Student: The target is acyl carrier protein from Picosynechococcus sp., with this sequence: MNQEIFDKIKNIIVDQLDVDADSVSPESNFISDLDADSLDTVELVMAFEEEFDIDIPDDVAEKITTVGEAVNIIAEKTGAN

The starting antibody Fv, numbered sequentially along each chain, is: VH: QVQLQESGPGLVKPSETLSLTCTVSGFSFKIRVVHWVRQAPGKGLEWLGVISRLGLTVYNTPFTSRLTISVDTSKNQFSLKLSSVTAADTAVYYCARLVGQDGGHWGQGTLVTVSS VL: EIVLTQSPDFQSVTPKEKVTITCRASQSVSGNLHWYQQKPDQSPKLLIKHASKSVSGIPSRFSGSGSGTDFTLTINSLEAEDAATYYCQQSFQDPETFGQGTKLEIK

Computed backbone of the complex, before any changes:
């Protein structure tokens, strides 16, 4: 898991979901652990795309459930794996 | 902490437009998604819709032709407009973050009465 | 639209009793079901999130269980202040929906 990507998306998650930084781990589920609404998840993906200058297709985005999964998708899209 | 507060006229005439504002305040503006819920006197809770700070919306099906939810991020305000109102639209209207890490955040509600 | 049906609609209860309220969804909502308490002339207050997760500041006598379609809110030792109306709410699918409510009154 890419730590630099994790640290960047953690900052976005804390800001957008208003959660404690200590509650964000690779195992955290966006909905059940971080209380994301369906619109929150759409906006988070958009923020990730902007931060990393990537495109995350809707069918890929729908499968992202944990923070670690998001890190892995972003690492793949940026070539950082 | 974070507070939501509804405001708007308490009396609206039939066939006119009900217009409400939800103001979010606190040490920092952290609510990015706001739900609108109403409750007719003596009745249960009815979900109207949801909006994000980017203006993405979802409306409950019966309201899609009459309901507009909007946001003004420069004022930390969310707005609701319901057109062509009838007595059936008399209710307490709430803006809320329904689920959050510190629990939910509901406004105090504002009663809107539709009467001629 | 996912319909949430609560049971009972109304219950007269005695302090110290264990009270259960059920919520049945017309289709699976996974674990995305939440419970609210509303006292007269007040805004609803979140009691339990994601079926069984505790909420800060809520007494431990409130607990939730279930997944999929069948959910339960339990008050393990009722107090007089628990007289209120209780709603379940699903956030699994838009439009989000509430149950019709369960009113608890003290005998």
């Amino acid at each position: 898991m890419n730590q630099e990507i994790f640290d960047k998306i953690k900052n976005i998650i804390v800001d957008q979901l208003d959660v404690d930084a200590d509650s964000v781990s690779p195992e955290s589920n966006f909905i059940s652990d971080l209380d994301a609404d369906s619109l929150d998840t759409v906006e988070l993906v958009m923020a990730f795309e902007e931060e990393f200058d990537i495109d995350i297709p809707d069918d890929v985005a729908e499968k992202i459930t944990t923070v670690g999964e998001a890190v892995n998708i972003i690492a793949e899209k940026t070539g950082a794996n | 902490q974070v507070q939501l507060q509804e405001s708007g006229p308490g009396l609206v005439k039939p066939s006119e437009t009900l217009s409400l504002t939800c103001t979010v305040s606190g040490f920092s503006f952290k609510i990015r998604v706001v739900h609108w819920v109403r409750q007719a006197p003596g009745k249960g809770l009815e979900w109207l819709g949801v909006i994000s700070r980017l203006g993405l919306t979802v409306y409950n099906t019966p309201f899609t032709s009459r309901l507009t939810i909007s946001v003004d991020t420069s004022k930390n305000q969310f707005s609701l407009k319901l057109s062509s109102v009838t007595a059936a639209d008399t209710a307490v209207y709430y803006c809320a973050r329904l689920v959050g890490q510190d629990g939910g955040h509901w406004g105090q509600g504002t009663l809107v009465t539709v009467s001629s | 639209e996912i319909v949430l049906t609560q049971s009972p609609d109304f219950q007269s209860v005695t302090p110290k009793e264990k009270v259960t309220i059920t919520c049945r969804a017309s289709q699976s909502v996974s674990g995305n079901l939440h419970w609210y308490q509303q006292k007269p002339d007040q805004s609803p207050k979140l009691l339990i999130k994601h079926a069984s997760k505790s909420v800060s500041g809520i007494p431990s006598r409130f607990s939730g269980s279930g997944s999929g379609t069948d959910f339960t809110l339990t008050i393990n030792s009722l107090e007089a202040e628990d007289a209120a109306t209780y709603y379940c709410q699903q956030s699994f699918q838009d439009p989000e929906t509430f149950g019709q409510g369960t009113k608890l009154e003290i005998k």

Tutor: Every structure and binding outcome here comes from prediction, and nothing has been measured.

Student: The first candidate combines VH S52N and VL H50G. VH Ser52 lies against target Leu39 and hydrogen-bonds to Glu43, while VL His50 contacts target Ile31, Ser32 and Asp35. What happens?

Tutor: Predicted binding is sharply reduced relative to the parent, meaning the best design so far, and no reliable pose emerges. Glycine removes a ring that both packs and hydrogen-bonds, and asparagine may be too long for serine's place. Either could be responsible.

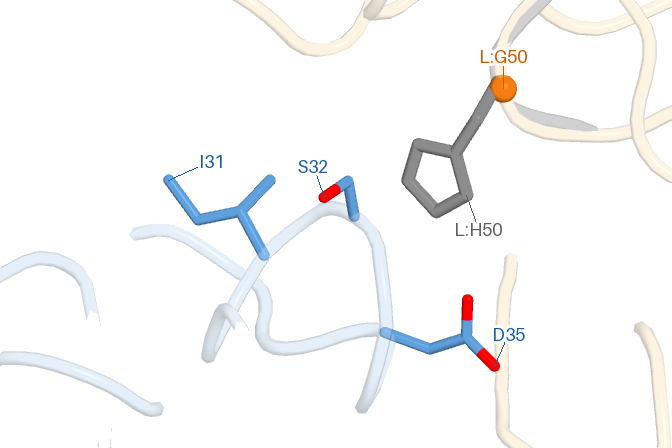
VL H50G is overlaid on the parent's pose near target Ile31, Ser32 and Asp35, with the old side chain gray, the new residue orange and the target's residues blue. The close-ups each come from a single predicted structure, whose polar contacts are dashed; the discussion ignores those that don't recur across predictions.

Student: What about VL K49Q alone? This framework lysine forms a salt bridge with target Asp35.

Tutor: Predicted binding is greatly reduced, and the Fv cannot be placed with confidence. Glutamine can hydrogen-bond but has no charge, which suggests that pairing a positive group with Asp35 matters, even from outside the CDR loops.

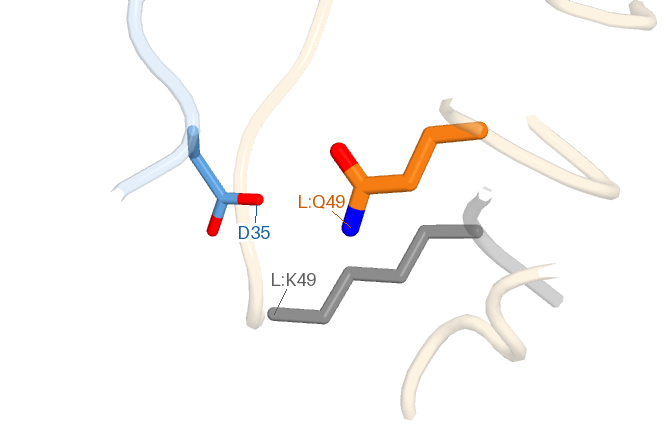
VL K49Q is shown beside target Asp35.

Student: Next come VH K30Q and S52R. Lys30 has no consistent target contact, and Ser52 is the serine against target Leu39 and Glu43.

Tutor: The pair strongly reduces predicted binding and leaves the pose uncertain. Arginine might seem suited to an acidic target, but it probably cannot fit where serine does. The effect of VH K30Q is not separated out.

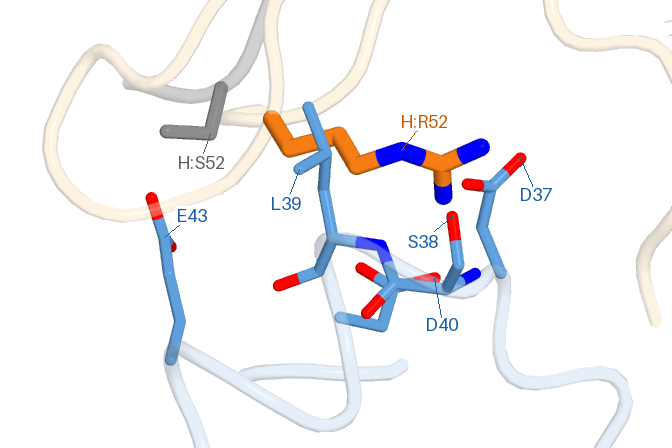
VH S52R is laid onto the parent's pose among target Asp37, Leu39, Asp40 and Glu43.

Student: How does VH L56H with VL E96Y fare? VH Leu56 rests on target Leu39, and VL Glu96 sits near the similarly charged target Asp37.

Tutor: Predicted binding is reduced, with no dependable pose to inspect. Removing a repulsion sounds helpful, but any benefit may be outweighed by tyrosine's bulk or by putting polar histidine on a hydrophobic surface.

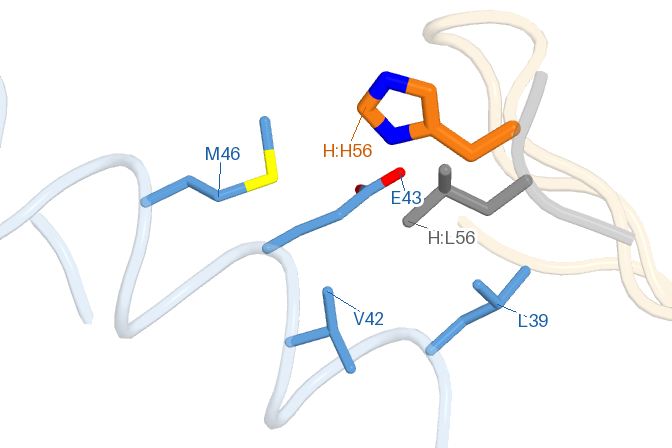
VH L56H appears with target Leu39, Val42, Glu43 and Met46.

Student: And VH V50L with I51L, in CDR-H2? Val50 presses against target Leu39, which Ile51 only grazes.

Tutor: There is a large reduction in predicted binding, and no convincing complex forms in the model. Both edits preserve hydrophobicity, so shape is the likelier problem. An extra carbon at 50 could crowd Leu39, or different branching at 51 could shift the loop.

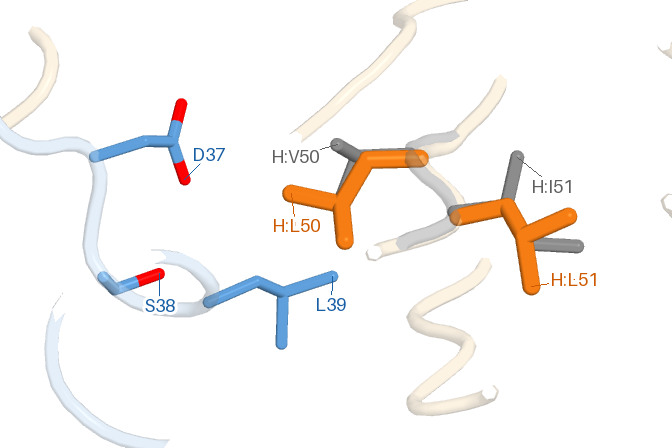
VH V50L and I51L are superimposed on the parent's pose by target Asp37, Ser38 and Leu39.

Student: Another candidate has VH I51V and R53F. Ile51 just brushes target Leu39, and Arg53 makes only marginal contact with target Glu43.

Tutor: Predicted binding is far reduced, so the starting design remains the parent. The pose is unresolved, and such faint original contacts do not explain the loss.

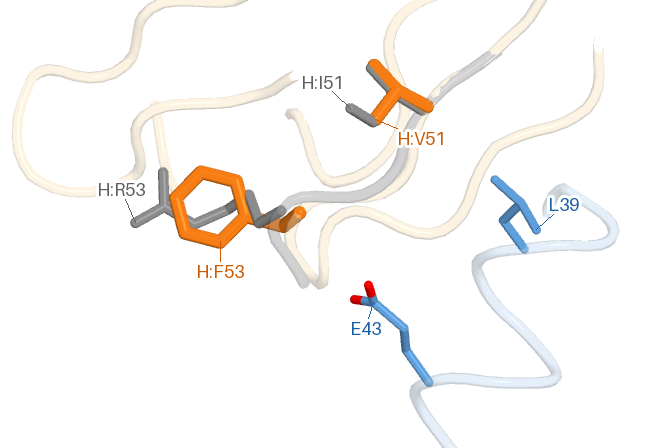
VH I51V and R53F are placed on the parent's pose near target Leu39 and Glu43.

Student: What if VH R53I comes with L54S? Arg53 has that marginal contact, while Leu54 leans on target Glu43 and hydrogen-bonds to it through its own backbone.

Tutor: Predicted binding is improved, and this becomes the parent. VH Ile53 has no lasting target contact, while VH Ser54 hydrogen-bonds to Glu43. A small hydroxyl plausibly suits a carboxylate better than leucine's hydrocarbon does, though the gain belongs to the pair.

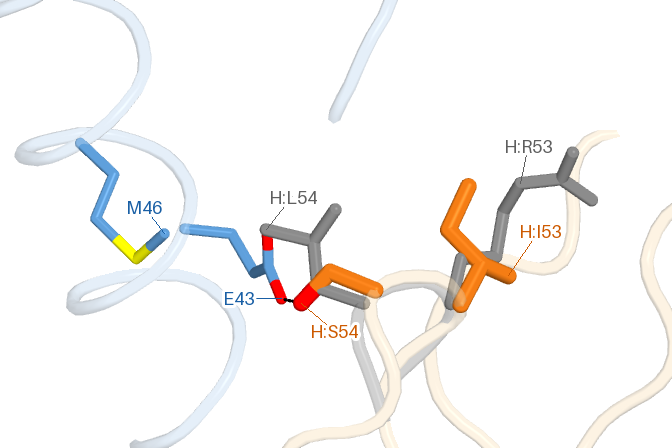
VH R53I and L54S are shown with target Glu43 and Met46.

Student: On that parent, VH Leu56 lies against target Val42. What does VH L56W do alongside VL K49Q, at the lysine paired with target Asp35?

Tutor: It leaves predicted binding heavily reduced, without a trustworthy pose. VL K49Q is damaging alone in the earlier parent, so losing the salt bridge could suffice. That tells us little about tryptophan.

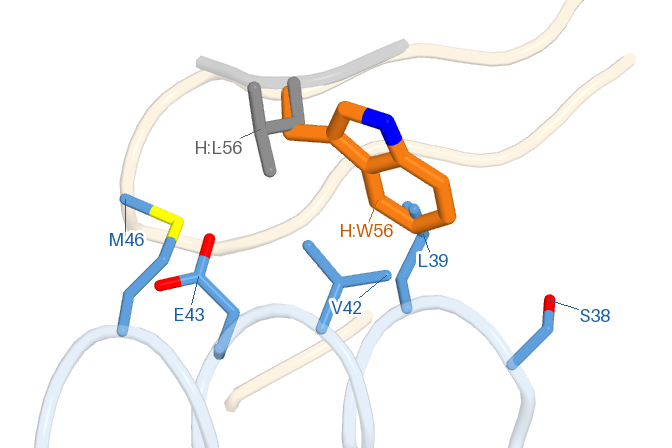
VH L56W is overlaid on the parent's pose near target Leu39, Val42 and Met46.

Student: Then consider VH L56R with VL H50Y. The leucine touches target Val42, and the histidine hydrogen-bonds to target Asp35 and the backbone of Ile31.

Tutor: Predicted binding is again greatly reduced, and the placement is uncertain. Tyrosine probably cannot reproduce the hydrogen bonds of histidine's compact ring, and arginine brings charge to a hydrophobic contact. Both may contribute.

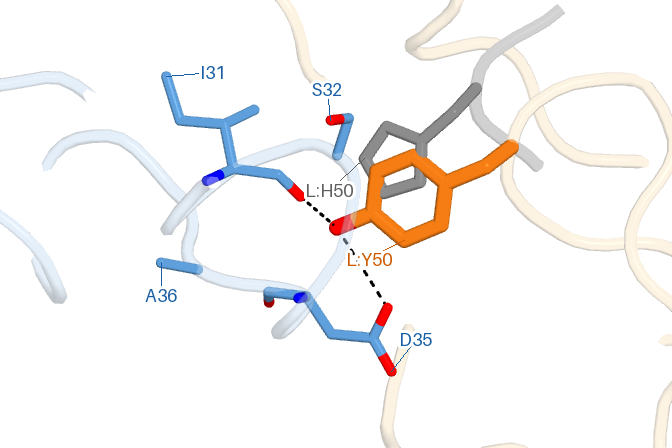
VL H50Y is drawn with target Ile31, Ser32, Asp35 and Ala36.

Student: VL H50Y also comes paired with VH Q101Y. In CDR-H3, Gln101 touches target Val19 and hydrogen-bonds to the backbone of Asp20, while its own backbone bonds to target Asp35.

Tutor: This candidate shows much reduced predicted binding and no settled pose. Two large rings may overcrowd the target loops around Asp35. Since both candidates carrying VL H50Y fare badly, I cannot single out VH Q101Y.

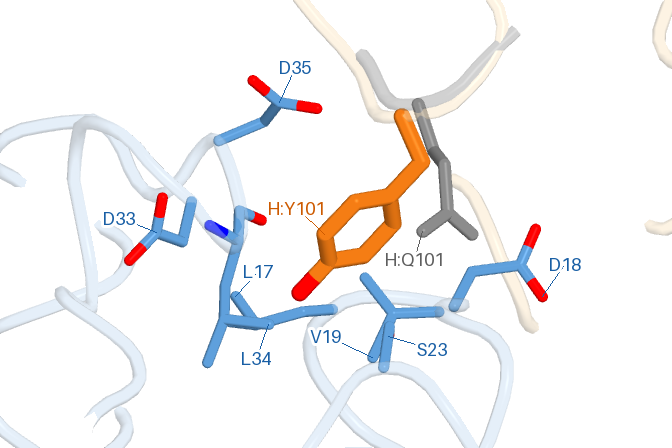
VH Q101Y is laid onto the parent's pose beside target Val19, Ser23 and Asp35.

Student: What about VH L56Y with VL D94N? VH Leu56 contacts target Val42, and VL Asp94, in CDR-L3, hydrogen-bonds to target Ser38.

Tutor: Predicted binding is reduced. Yet VH Tyr56 reaches target Val42 and Met46, VL Asn94 keeps the Ser38 bond, and VH Val33 gains contact with target Asp40. The contacts do not account for the result, and touching more of the target need not mean a better fit.

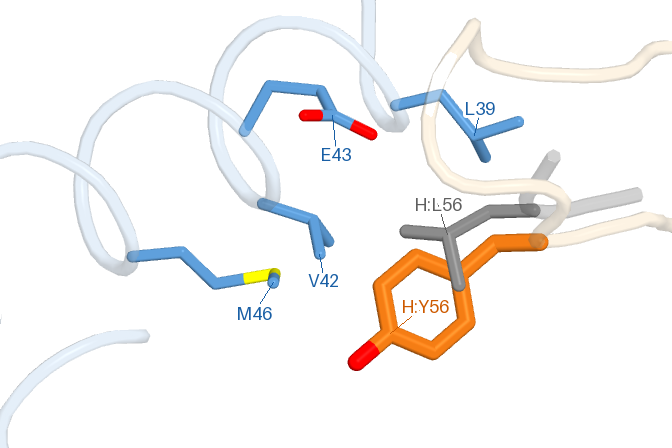
VH L56Y is shown against target Leu39, Val42, Glu43 and Met46.

Student: Now take VL G31S and D94E. Gly31, in CDR-L1, has no regular target contact, and Asp94 has its bond to target Ser38.

Tutor: Together they improve predicted binding, and both are carried forward. VL Ser31 makes no stable contact, and VL Glu94 retains the Ser38 bond. VH Val33 now meets target Asp37, while VH Gln101 trades its bond to target Asp20 for bonds to Asp35 and the backbone of Asp33. Glutamate's longer reach may let the interface settle differently, but neither edit is isolated.

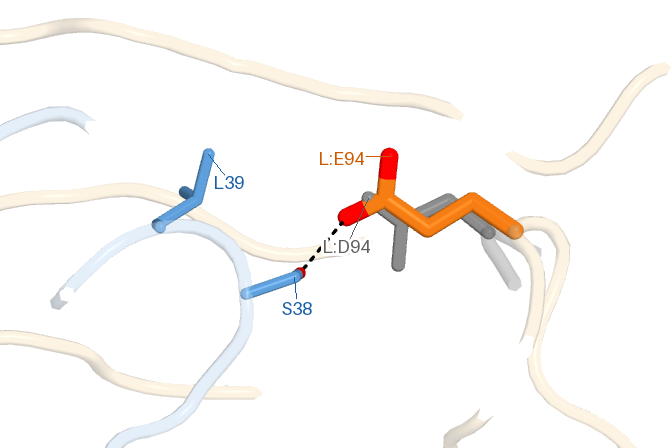
VL D94E appears beside target Ser38 and Leu39.

Student: And VH G100S alone? This CDR-H3 glycine only skims target Asp35.

Tutor: Predicted binding is improved, giving a new parent. Serine still hardly touches Asp35. Neighbouring VH Gln101 gives up its newly gained bonds for ones to target Ser23 and the Asp20 backbone, and VH Lys30 loses a salt bridge that the previous parent makes with target Asp15. Serine is less flexible than glycine, so it may act by steadying the loop.

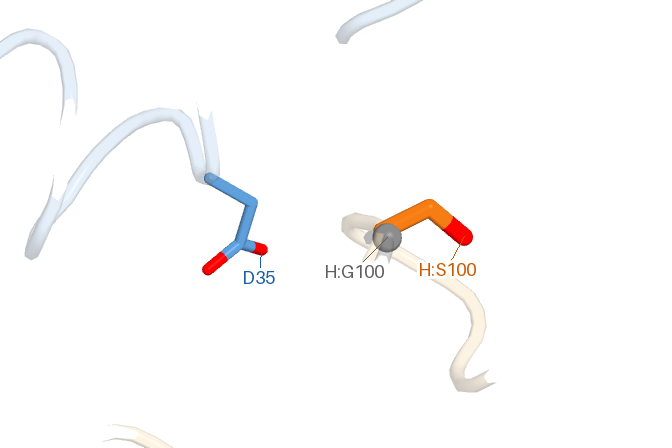
VH G100S is shown next to target Asp35.

Student: In the same loop, VH Arg97 forms a salt bridge with target Asp40 and hydrogen-bonds to the backbone of Asp35. What does R97N do?

Tutor: It reduces predicted binding. Asparagine keeps neither contact, presumably because it is short and neutral. VH Lys30 regains its bridge to target Asp15 and VH Gln101 switches partners again, but these changes apparently do not compensate.

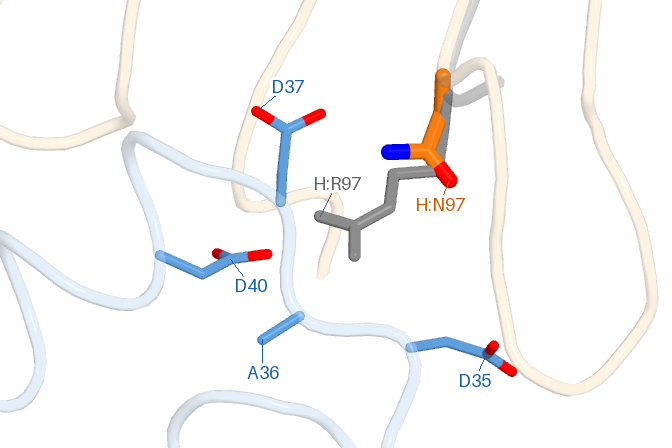
VH R97N is drawn with target Asp35, Ala36, Asp37 and Asp40.

Student: How about VH R32V with S52Y? Arg32, in CDR-H1, lies against target Gln16, and Ser52 still meets target Leu39 and Glu43.

Tutor: Predicted binding is severely reduced, and the Fv docks differently. VH Val32 now touches target Ser23 and Ser25, while VH Tyr52 meets target Phe6, Ser25 and Pro26. Tyrosine may be too large for the original site. Every larger residue tried at VH 52 accompanies a large loss, though always with a second edit.

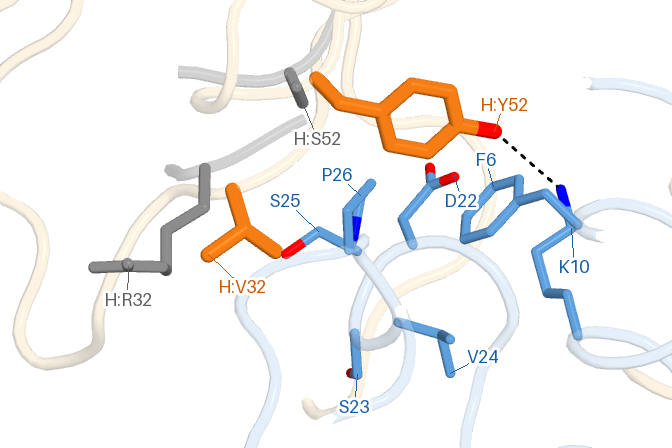
VH R32V and S52Y are shown near target Phe6, Ser23, Ser25 and Pro26, with the parent laid onto the new pose.

Student: What happens with VH S100K, where the serine only lightly contacts target Asp35?

Tutor: The result is reduced predicted binding. Lysine hydrogen-bonds to the backbone of target Leu17 and forms no salt bridge with Asp35. Meanwhile, VH Arg97 and Val99 lose their Asp35 contacts, and VH Val33 loses target Asp37. The long side chain seems to disturb its neighbours.

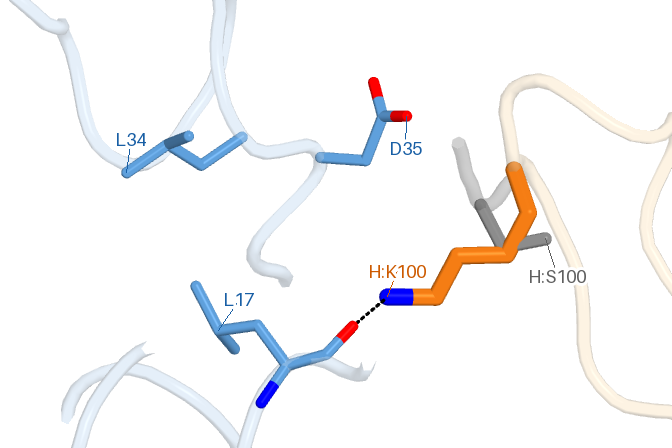
VH S100K appears with target Leu17, Leu34 and Asp35.

Student: And VH F29R? This CDR-H1 phenylalanine has no persistent target contact.

Tutor: Predicted binding is essentially unchanged, so the parent stays. Arginine lies against target Asp18, forming a salt bridge and a hydrogen bond to its backbone. Perhaps these peripheral bonds only repay the cost of shedding water or losing phenylalanine.

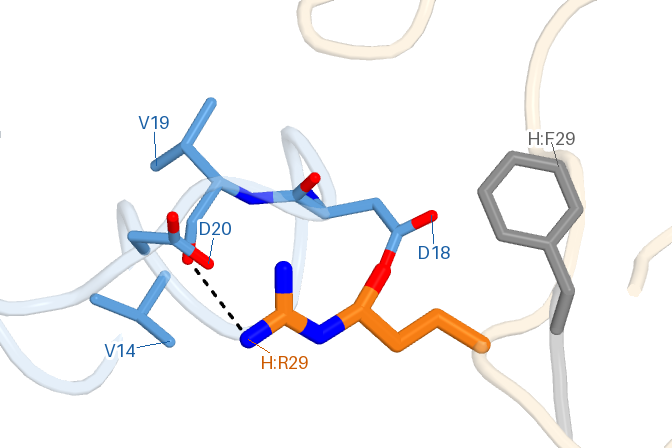
VH F29R is shown near target Val14, Asp18, Val19 and Asp20.

Student: What about VL E96I alone? That CDR-L3 glutamate still sits close to the negative charge of target Asp37.

Tutor: Predicted binding is reduced. Isoleucine makes no sustained target contact, and the contacts offer no explanation. Both candidates replacing VL Glu96 lose ground, so it may help organise the antibody's own loops despite the apparent repulsion.

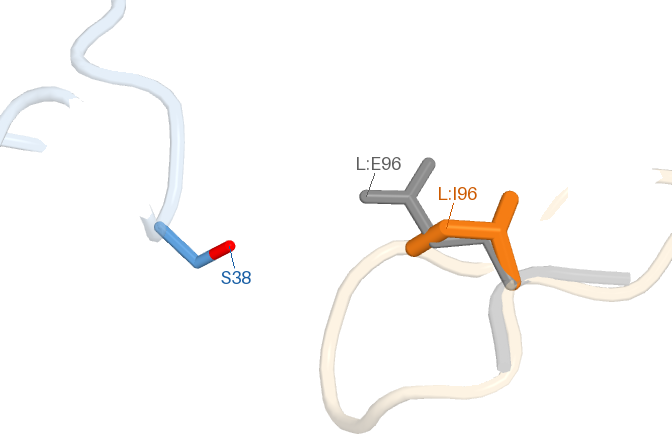
VL E96I is drawn beside target Ser38.

Student: Which design ranks highest overall?

Tutor: The one carrying VH R53I, L54S and G100S with VL G31S and D94E. Its predicted binding is greatly improved over the start, and its interface is modelled with confidence. Its sequence is: VH: QVQLQESGPGLVKPSETLSLTCTVSGFSFKIRVVHWVRQAPGKGLEWLGVISISGLTVYNTPFTSRLTISVDTSKNQFSLKLSSVTAADTAVYYCARLVSQDGGHWGQGTLVTVSS VL: EIVLTQSPDFQSVTPKEKVTITCRASQSVSSNLHWYQQKPDQSPKLLIKHASKSVSGIPSRFSGSGSGTDFTLTINSLEAEDAATYYCQQSFQEPETFGQGTKLEIK

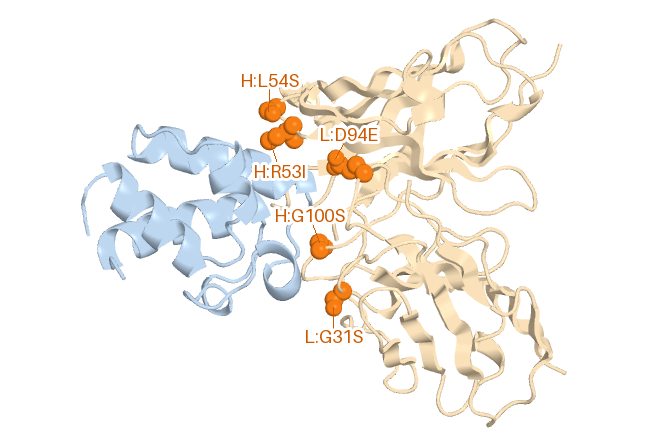
The whole final complex has the target in pale blue, the binder in pale orange and the side chains that differ from the start as orange spheres.

Student: So what does this target want from a binder?

Tutor: The predictions favor precisely placed partners for its acidic residues. VL Lys49 and His50 meet target Asp35, VH Arg97 meets target Asp40, VL Lys53 meets target Asp33, and VH His35 meets target Asp37. Single edits support keeping the positive side chains at VL 49 and VH 97.

Along the target helix, they favor modest hydrophobic side chains, with VH Val33 and Val50 on target Leu39 and VH Leu56 on target Val42. Small hydroxyls at VH 52 and 54 suit target Glu43. In CDR-H3, serine is preferred to glycine or lysine at VH 100, between Val99 and Gln101, which both contact target Asp35. VL Glu94 supplies a hydrogen bond to target Ser38. Several of these preferences rest on paired edits and are less certain.

The predictions argue against enlarging VH 50 or 52, putting rings or charge at VH 56, and replacing VL His50 or Glu96. They also give no reward for simply adding positive charge: on this acidic target, a charged side chain appears to need both a partner and room to fit.